# Reading an antibody interface with an AsnC/Lrp domain

The starting design is an antibody Fv that sits across a helix of its target, the loop that follows it and a neighbouring strand. The target is an AsnC/Lrp ligand binding domain-containing transcription regulator from Halobacteria, possibly just one domain of the full protein.

Target sequence: MVHAFVMVKTDAGKAEATVDAAREVAAIVEAHIVAGDYDVIAEVDTEEVYDVLHTASTELQGLDGVAETKTYISLD

Starting design: VH: QVQLVQSGAEVKKPGASVKVSCKASGYIFILALMHWVRQAPGQGLEWMGRINPYRGETKYAPRLQDRVTMTRDTSTSTVYMELSSLRSEDTAVYYCARQEGYKGFDYWGQGTTVTVSS VL: DVVMTQSPLSLPVTLGQPASISCKSSQSLPEDVSKNRFHWFQQRPGQSPRRLIYKVSNRASGVPDRFSGSGSGTDFTLKISRVEAEDVGVYYCMQRWDSLYTFGQGTRLEIK

Modelled complex:
């Protein structure tokens, strides 16, 4: 099992819509609006690393108003 | 190619239960949600609930939550919908429908006719 | 909780003419959130439903450009610019509210 965190930077005013859409993605356990350089954090659980990358690039990066994503794969 | 293949038609008496299966292929089973939607004769679509096949987490329509159970078998890429305490108004075509991401229900099963009659 | 009301329920149309279907939600969500939650489906006679338009205005793969969707808040519209014989069927709107999904009652499109 692979556990990961995907940080999402959104355009202004798009964080709520991003979190709402993220919560409909099967691999995303939780999603939250956060303060800082990024606007949303998504917690991802999958069987394989490829599925994390699919979630980040296809499901999150493809949302309207998402500028970038950055993925951190848990080593523990 | 994504396919959702459902089990065959069922005839049941009031008070019985029915379990309909939906076998998925052509995609990674645990990466998409699976919904159940029914349609009574001559009527519209009614959402029944959905299952997240990765964790087995379910959400049910409030009107059905005390009678519906959704499960999955990841080894066969199959979801199941069981409806108990059947009534004549449960006569319908039952569909499974896949949701990948936030884009609605992109693939649908062929439907399973369930008839509840005395 | 949420009721999706379609109008008209029956829509006879002459071939080649435009058609318009309305769907109204009983509750409003912020515009960007509601757009992510709203979709249209088509059910041809004797077939399973299929996705027509997702996120208010995005055509699904294989859907002709004569179909378009629009709307926000509580009011959503599906338009067909020139109706063809293959467009006969029932059209459903659907919206997610929290973890629940609600279909409109359907609009039956028929050729006069």

All structures and outcomes here come from computation, and none from experiment. Numbering is sequential along each chain, with no antibody scheme applied. Binder residues are marked VH or VL, and unmarked residues belong to the target.

VL covers the helix, where VL R37 forms a salt bridge with target D20 and VL R96 pairs with both D20 and E24. VL Y101 and VH Q99 hydrogen bond to E24, while VH Y102 rests against A21 and L63. At the loop, VH L33 and VH N52 meet A26. Farther along, VH Y54 lies on M1, D45 and T46, and VH R55 pairs with D45.

Each variant makes two changes to the parent sequence, meaning the best design so far. Its changes are carried forward only if it ranks higher.

## The acidic helix and CDR-H3

VH E100Q with VL R96Y leaves the Fv a far weaker predicted binder. VH E100 has no stable contact in the parent, whereas VL R96 pairs with D20 and E24 and hydrogen bonds to the D20 backbone. The variant cannot be placed reliably on the target. Losing a positive charge between acidic side chains is the likely cause, although neither change is tested alone.

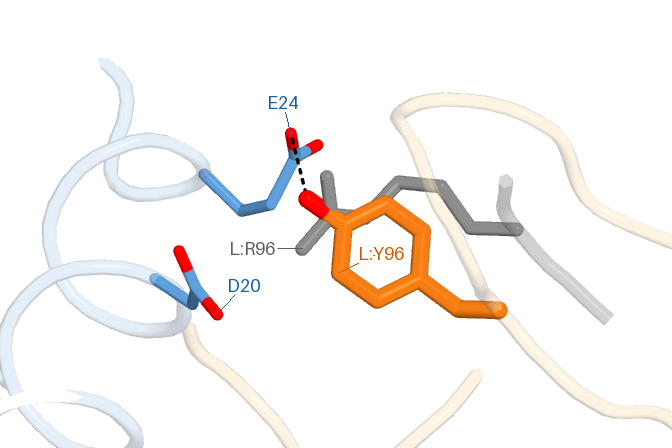
VL R96Y beside target D20 and E24, with the old side chain in gray, the new one in orange and target residues in blue. Throughout, dashed lines are the polar contacts of just the one model drawn; the text goes by what most predictions agree on, which may be fewer bonds.

With VH G101S and VH F105M, the binder is predicted to grip the target about the same. The glycine only grazes E24, V25 and E59, while the serine hydrogen bonds to E59. VH position 105 makes no lasting contact either way. Elsewhere, VH L31 trades D51 for V52 and T55, and VH I30 leaves E47, so gains and losses may cancel. The parent sequence stays.

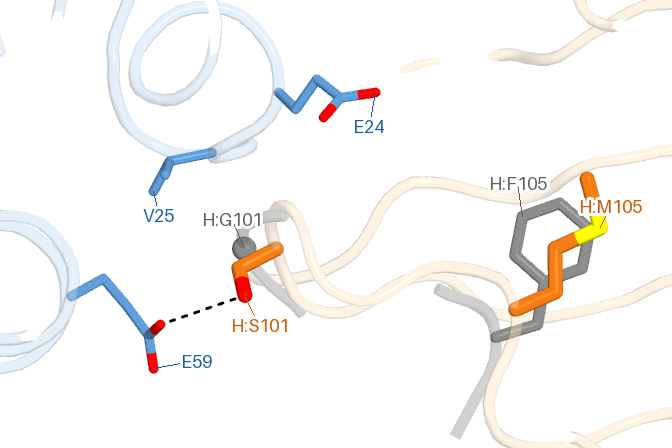
VH G101S and VH F105M, with target E24, V25 and E59.

For VH R55S with VH G101D, the model expects binding to fall sharply. The first change removes the salt bridge partner of D45, and the second puts a carboxylate where the parent approaches E24 and E59. No trustworthy pose emerges, but both changes make the binder more negative, which plausibly suits this acidic surface poorly.

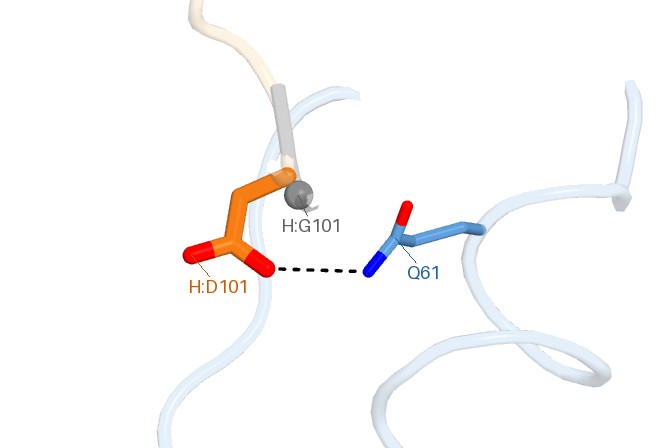
VH G101D and target Q61, with the old binder overlaid on the new pose.

## The A26 loop and the neighbouring strand

VH L33D with VH N52V leaves a much weaker binder in the prediction. In the parent, both side chains lie against A26, and the asparagine hydrogen bonds to its backbone. The variant has no dependable placement. Aspartate brings a charge to a small nonpolar contact and valine's side chain cannot hydrogen bond, so either could be responsible.

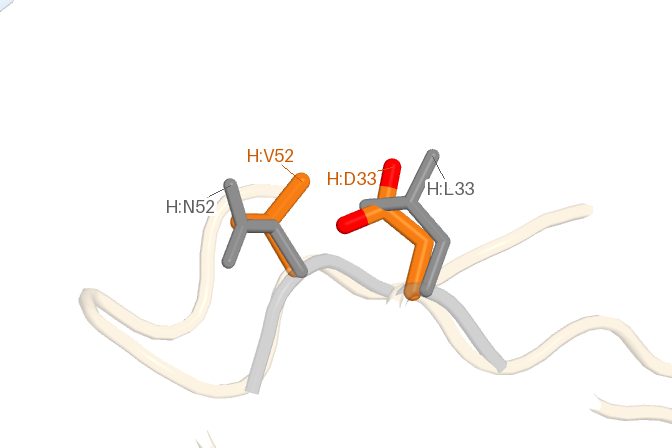
VH L33D and VH N52V, with the old binder overlaid on the new pose.

With VH Y54F and VH Y102S, the binder is predicted to grip better, and this variant becomes the parent sequence. Phenylalanine keeps the tyrosine's contacts with M1, D45 and T46 and adds E47. Serine holds A21 but gives up L63, and the salt bridge from VL K55 to D64 also goes. A ring without a hydroxyl may settle more easily against the strand, though the smaller CDR-H3 residue could contribute too.

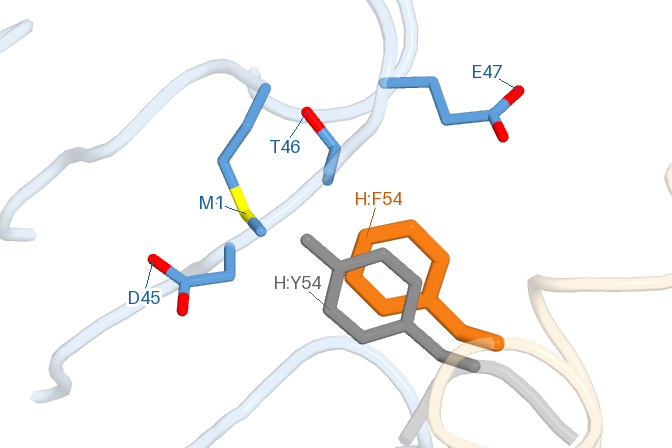
VH Y54F against target M1, D45, T46 and E47.

For VH I28T with VH L33F, the model expects binding to rise substantially, and both changes are carried forward. VH I28 only brushes D51, and the threonine has no regular partner. Where VH L33 meets A26 alone, the phenylalanine spans E24, V25 and A26, and VH R50 gains a salt bridge with E24. The broad ring probably covers the end of the helix more fully than leucine can.

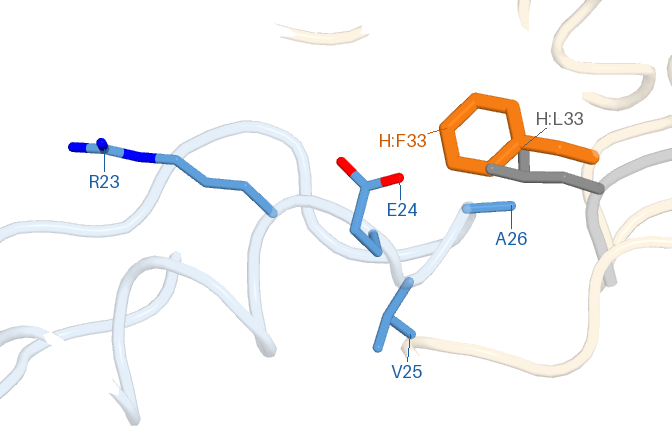
VH L33F beside target R23, E24, V25 and A26.

VH T28I with VH G101T leaves the Fv a far weaker predicted binder. The isoleucine regains its faint touch on D51, and the new threonine presses on E59, which glycine only skims. Contacts rearrange elsewhere, with VH F54 losing M1 and VL V33 losing D20. Since serine appears tolerated at VH position 101, threonine's branched side chain may be more than this spot can hold.

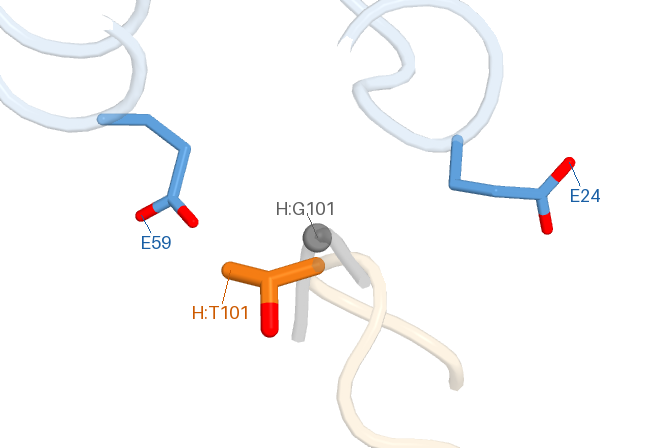
VH G101T with target E24 and E59.

With VH A32D and VH F54Y, the modelled grip is worse. The alanine lightly touches A26, whereas the aspartate sits close to the like charge of E59. Restoring the tyrosine also costs the ring its contact with E47. Repulsion and poorer packing are both reasonable explanations, and this pair does not separate them.

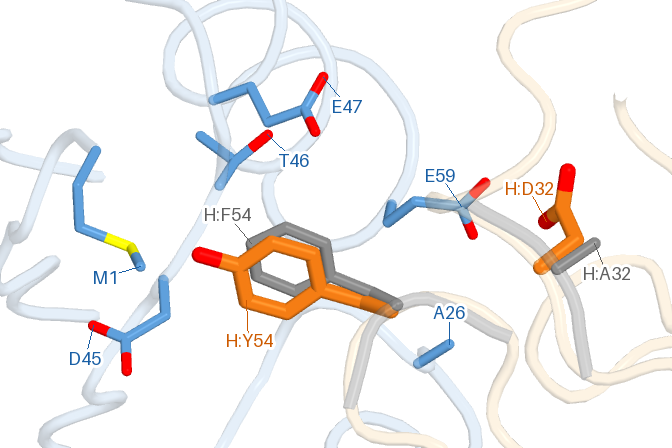
VH F54Y and VH A32D, with target M1, A26, D45, T46, E47 and E59.

## Around target A21 and E24

For VH S102T with VL Y101H, the model expects binding to fall steeply. Threonine keeps the serine's contact with A21 and reaches E24, but histidine loses the tyrosine's hydrogen bond to E24. The salt bridges from VH R50 to E24 and from VH R55 to D45 disappear as well, suggesting a disturbance that spreads beyond the changed residues.

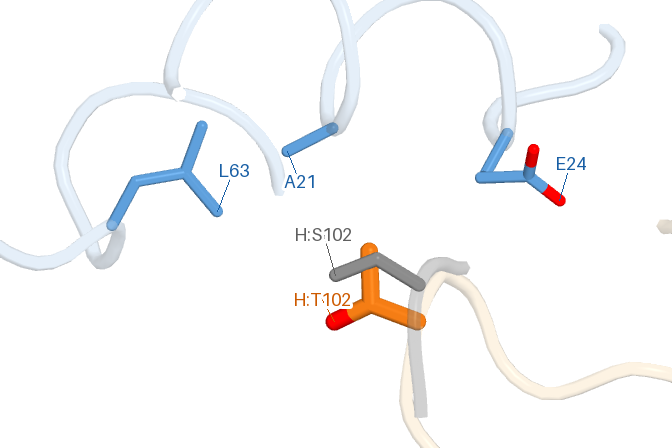
VH S102T in the variant carrying VL Y101H, with target A21, E24 and L63.

VH S102T with VL Y101F also leaves a far weaker predicted binder. Threonine again lies on A21, while phenylalanine has no hydroxyl to offer E24 and hardly meets it. This variant and the previous one share both the threonine and the loss of the VH R50 salt bridge. That casts suspicion on branching at VH position 102, without isolating it from the VL change.

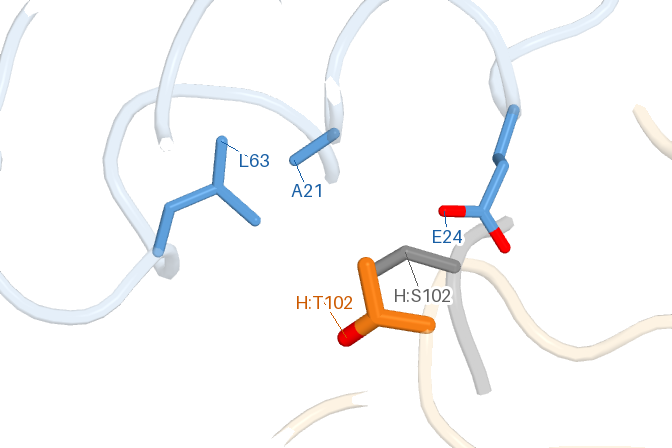
VH S102T in the variant carrying VL Y101F, with target A21, E24 and L63.

## CDR-L1 along the helix

With VL K35Y and VL W97S, the binder is expected to grip better, and the pair joins the parent sequence. Neither old residue has a persistent target contact. The new tyrosine just grazes D64, and the serine stays out of contact. VL N36 does gain a hydrogen bond to D20, so the benefit may come indirectly from how the VL loops settle.

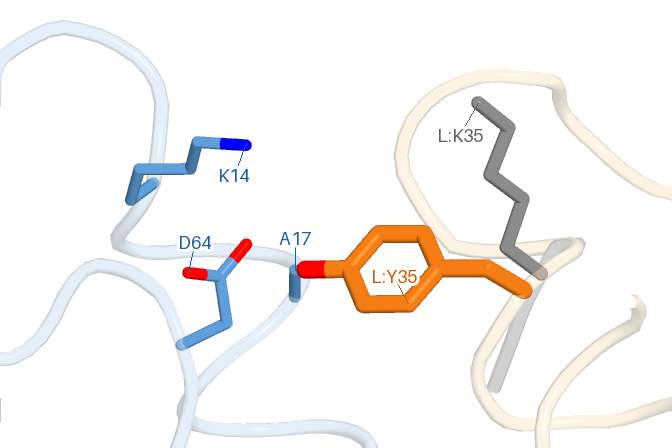
VL K35Y near target K14, A17 and D64.

For VH T28Y with VL V33Y, the model expects a large fall in binding. VH position 28 skims D51 before and after. The VL tyrosine keeps the valine's packing on E16, A17 and D20 and adds a hydrogen bond to E16. Across the interface, however, VH I30 loses E47, VH F33 loses V25 and VH L31 trades D51 for T55. The added bulk may buy a local contact at the expense of the overall fit.

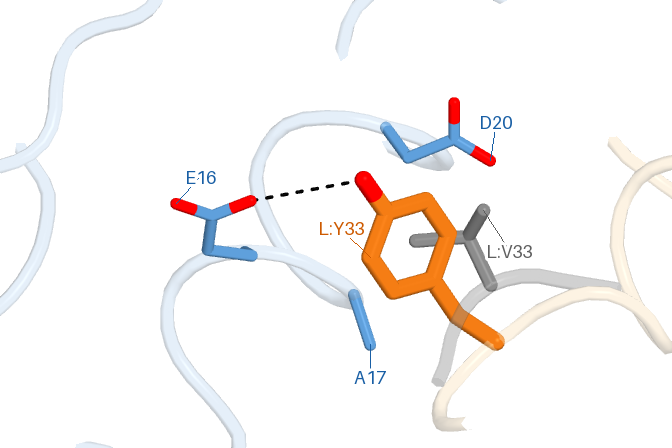
VL V33Y against target E16, A17 and D20.

VL V33A with VL R37Y leaves the Fv a weaker binder by prediction. Alanine gives up the valine's packing on the helix, and tyrosine exchanges the salt bridge with D20 for a contact with E24. The whole pose shifts, taking VH S102 off A21 and breaking the hydrogen bond from VL N36 to the A17 backbone. The original pair probably helps hold the helix in register.

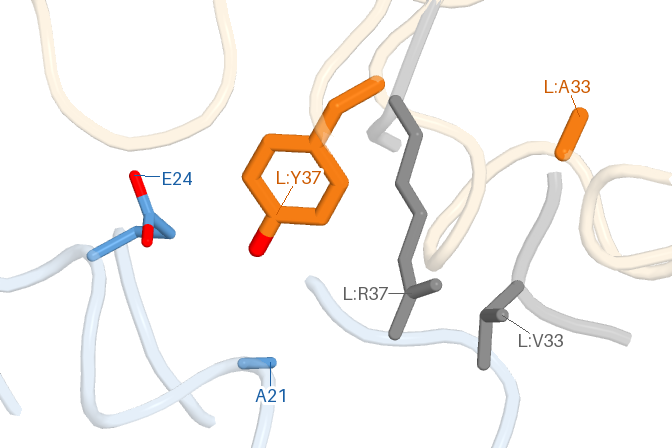
VL R37Y and VL V33A near target A21 and E24, with the old binder overlaid on the new pose.

## CDR-H2 and CDR-H1

With VH R50W and VH S102I, the binder is predicted to grip far worse. Tryptophan finds nothing to replace the arginine's salt bridge with E24, and VH Q99 loses its hydrogen bond to the E24 backbone. Isoleucine adds L63 to the serine's contact with A21. The lost charge pair is a likely cause, though this is also another branched residue at VH position 102.

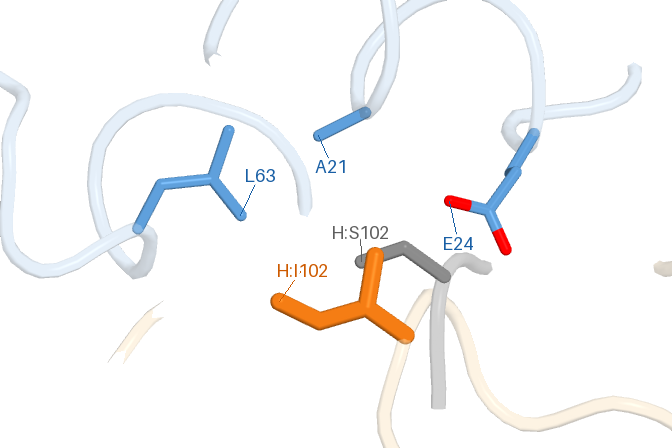
VH S102I with target A21, E24 and L63.

For VH N52W with VL Y35F, the model expects binding to drop a long way. Tryptophan spreads over A26, A27 and V29 but lacks the asparagine's hydrogen bond to the A26 backbone. The VL ring goes from grazing D64 to resting on A17, and VH R50 again parts from E24. More nonpolar contact seems a poor trade for these polar interactions.

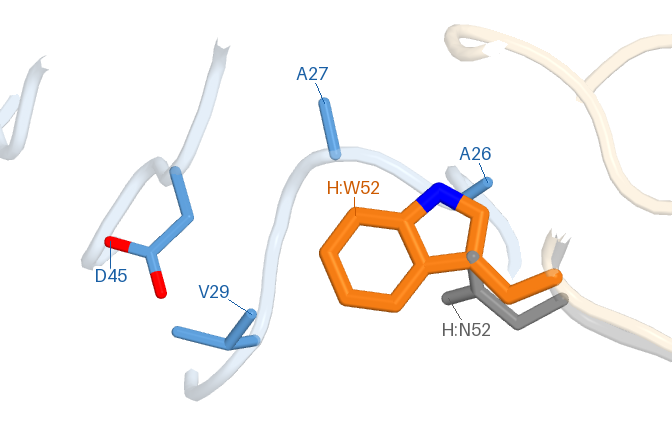
VH N52W beside target A26, A27, V29 and D45.

VH L31Y with VH F105M leaves a roughly equal predicted binder, so the parent sequence stays. Tyrosine retains the leucine's packing on D51, reaches T46, and hydrogen bonds to D51 and the E47 backbone. VH position 105 remains out of contact. The contacts do not explain why these additions bring no gain.

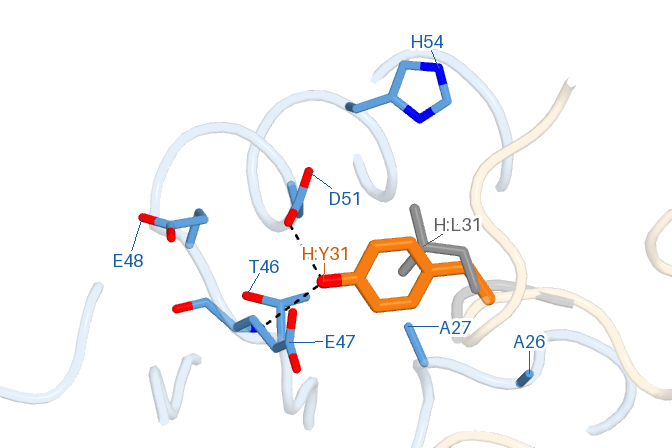
VH L31Y among target residues including T46, E47, D51 and H54.

With VH I30T and VL Y101F, the binder is predicted to grip better, and both changes are kept. Threonine gives up the isoleucine's packing on E47 and only brushes A26, while phenylalanine loses the hydrogen bond to E24. These contacts do not account for the improvement. The result does suggest that the VL hydroxyl is dispensable, and that VH S102T is the likelier liability in the earlier pairing with VL Y101F.

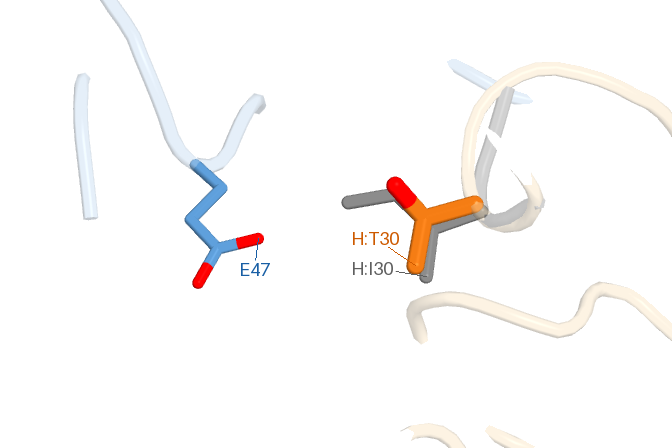
VH I30T near target E47.

## The interface as a whole

This last variant is the best overall, with predicted binding far above that of the start. It carries I28T, I30T, L33F, Y54F and Y102S in VH, and K35Y, W97S and Y101F in VL.

Final design: VH: QVQLVQSGAEVKKPGASVKVSCKASGYTFTLAFMHWVRQAPGQGLEWMGRINPFRGETKYAPRLQDRVTMTRDTSTSTVYMELSSLRSEDTAVYYCARQEGSKGFDYWGQGTTVTVSS VL: DVVMTQSPLSLPVTLGQPASISCKSSQSLPEDVSYNRFHWFQQRPGQSPRRLIYKVSNRASGVPDRFSGSGSGTDFTLKISRVEAEDVGVYYCMQRSDSLFTFGQGTRLEIK

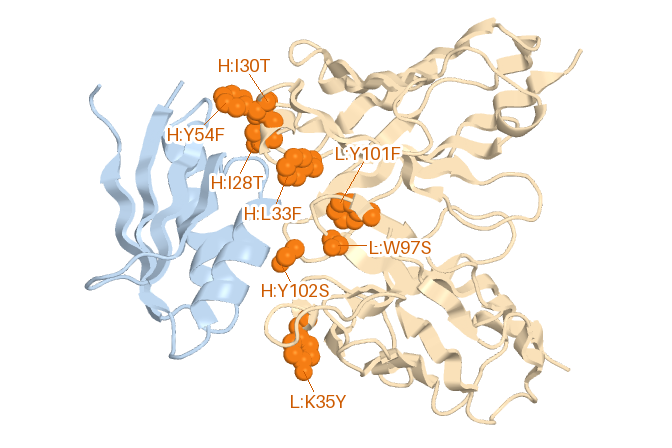
The whole final complex, with the target in pale blue, the binder in pale orange and side chains that differ from the start as orange spheres.

The predictions favor arginines facing the acidic helix: VL R37 at D20, VH R50 at E24 and VL R96 at both. Amide side chains support them, with VL N36 hydrogen bonding to D20 and VH Q99 to E24, while the compact VL V33 packs alongside.

At the loop and strand, they favor phenylalanine at VH positions 33 and 54, with asparagine at VH position 52 to hydrogen bond to the A26 backbone. In the final model, VH R55 also bonds to that backbone and lies against V29. CDR-H3 fares best with small residues, glycine or serine at VH position 101 and serine at VH position 102.

The predictions disfavor new acidic residues near A26, E24 or E59, branched side chains at VH positions 101 and 102, and large rings at VH position 52 or VL position 33. Because the changes come in pairs, each of these preferences is an inference. Together they favor keeping the charge pairs around D20 and E24 intact over adding contacts that disturb them.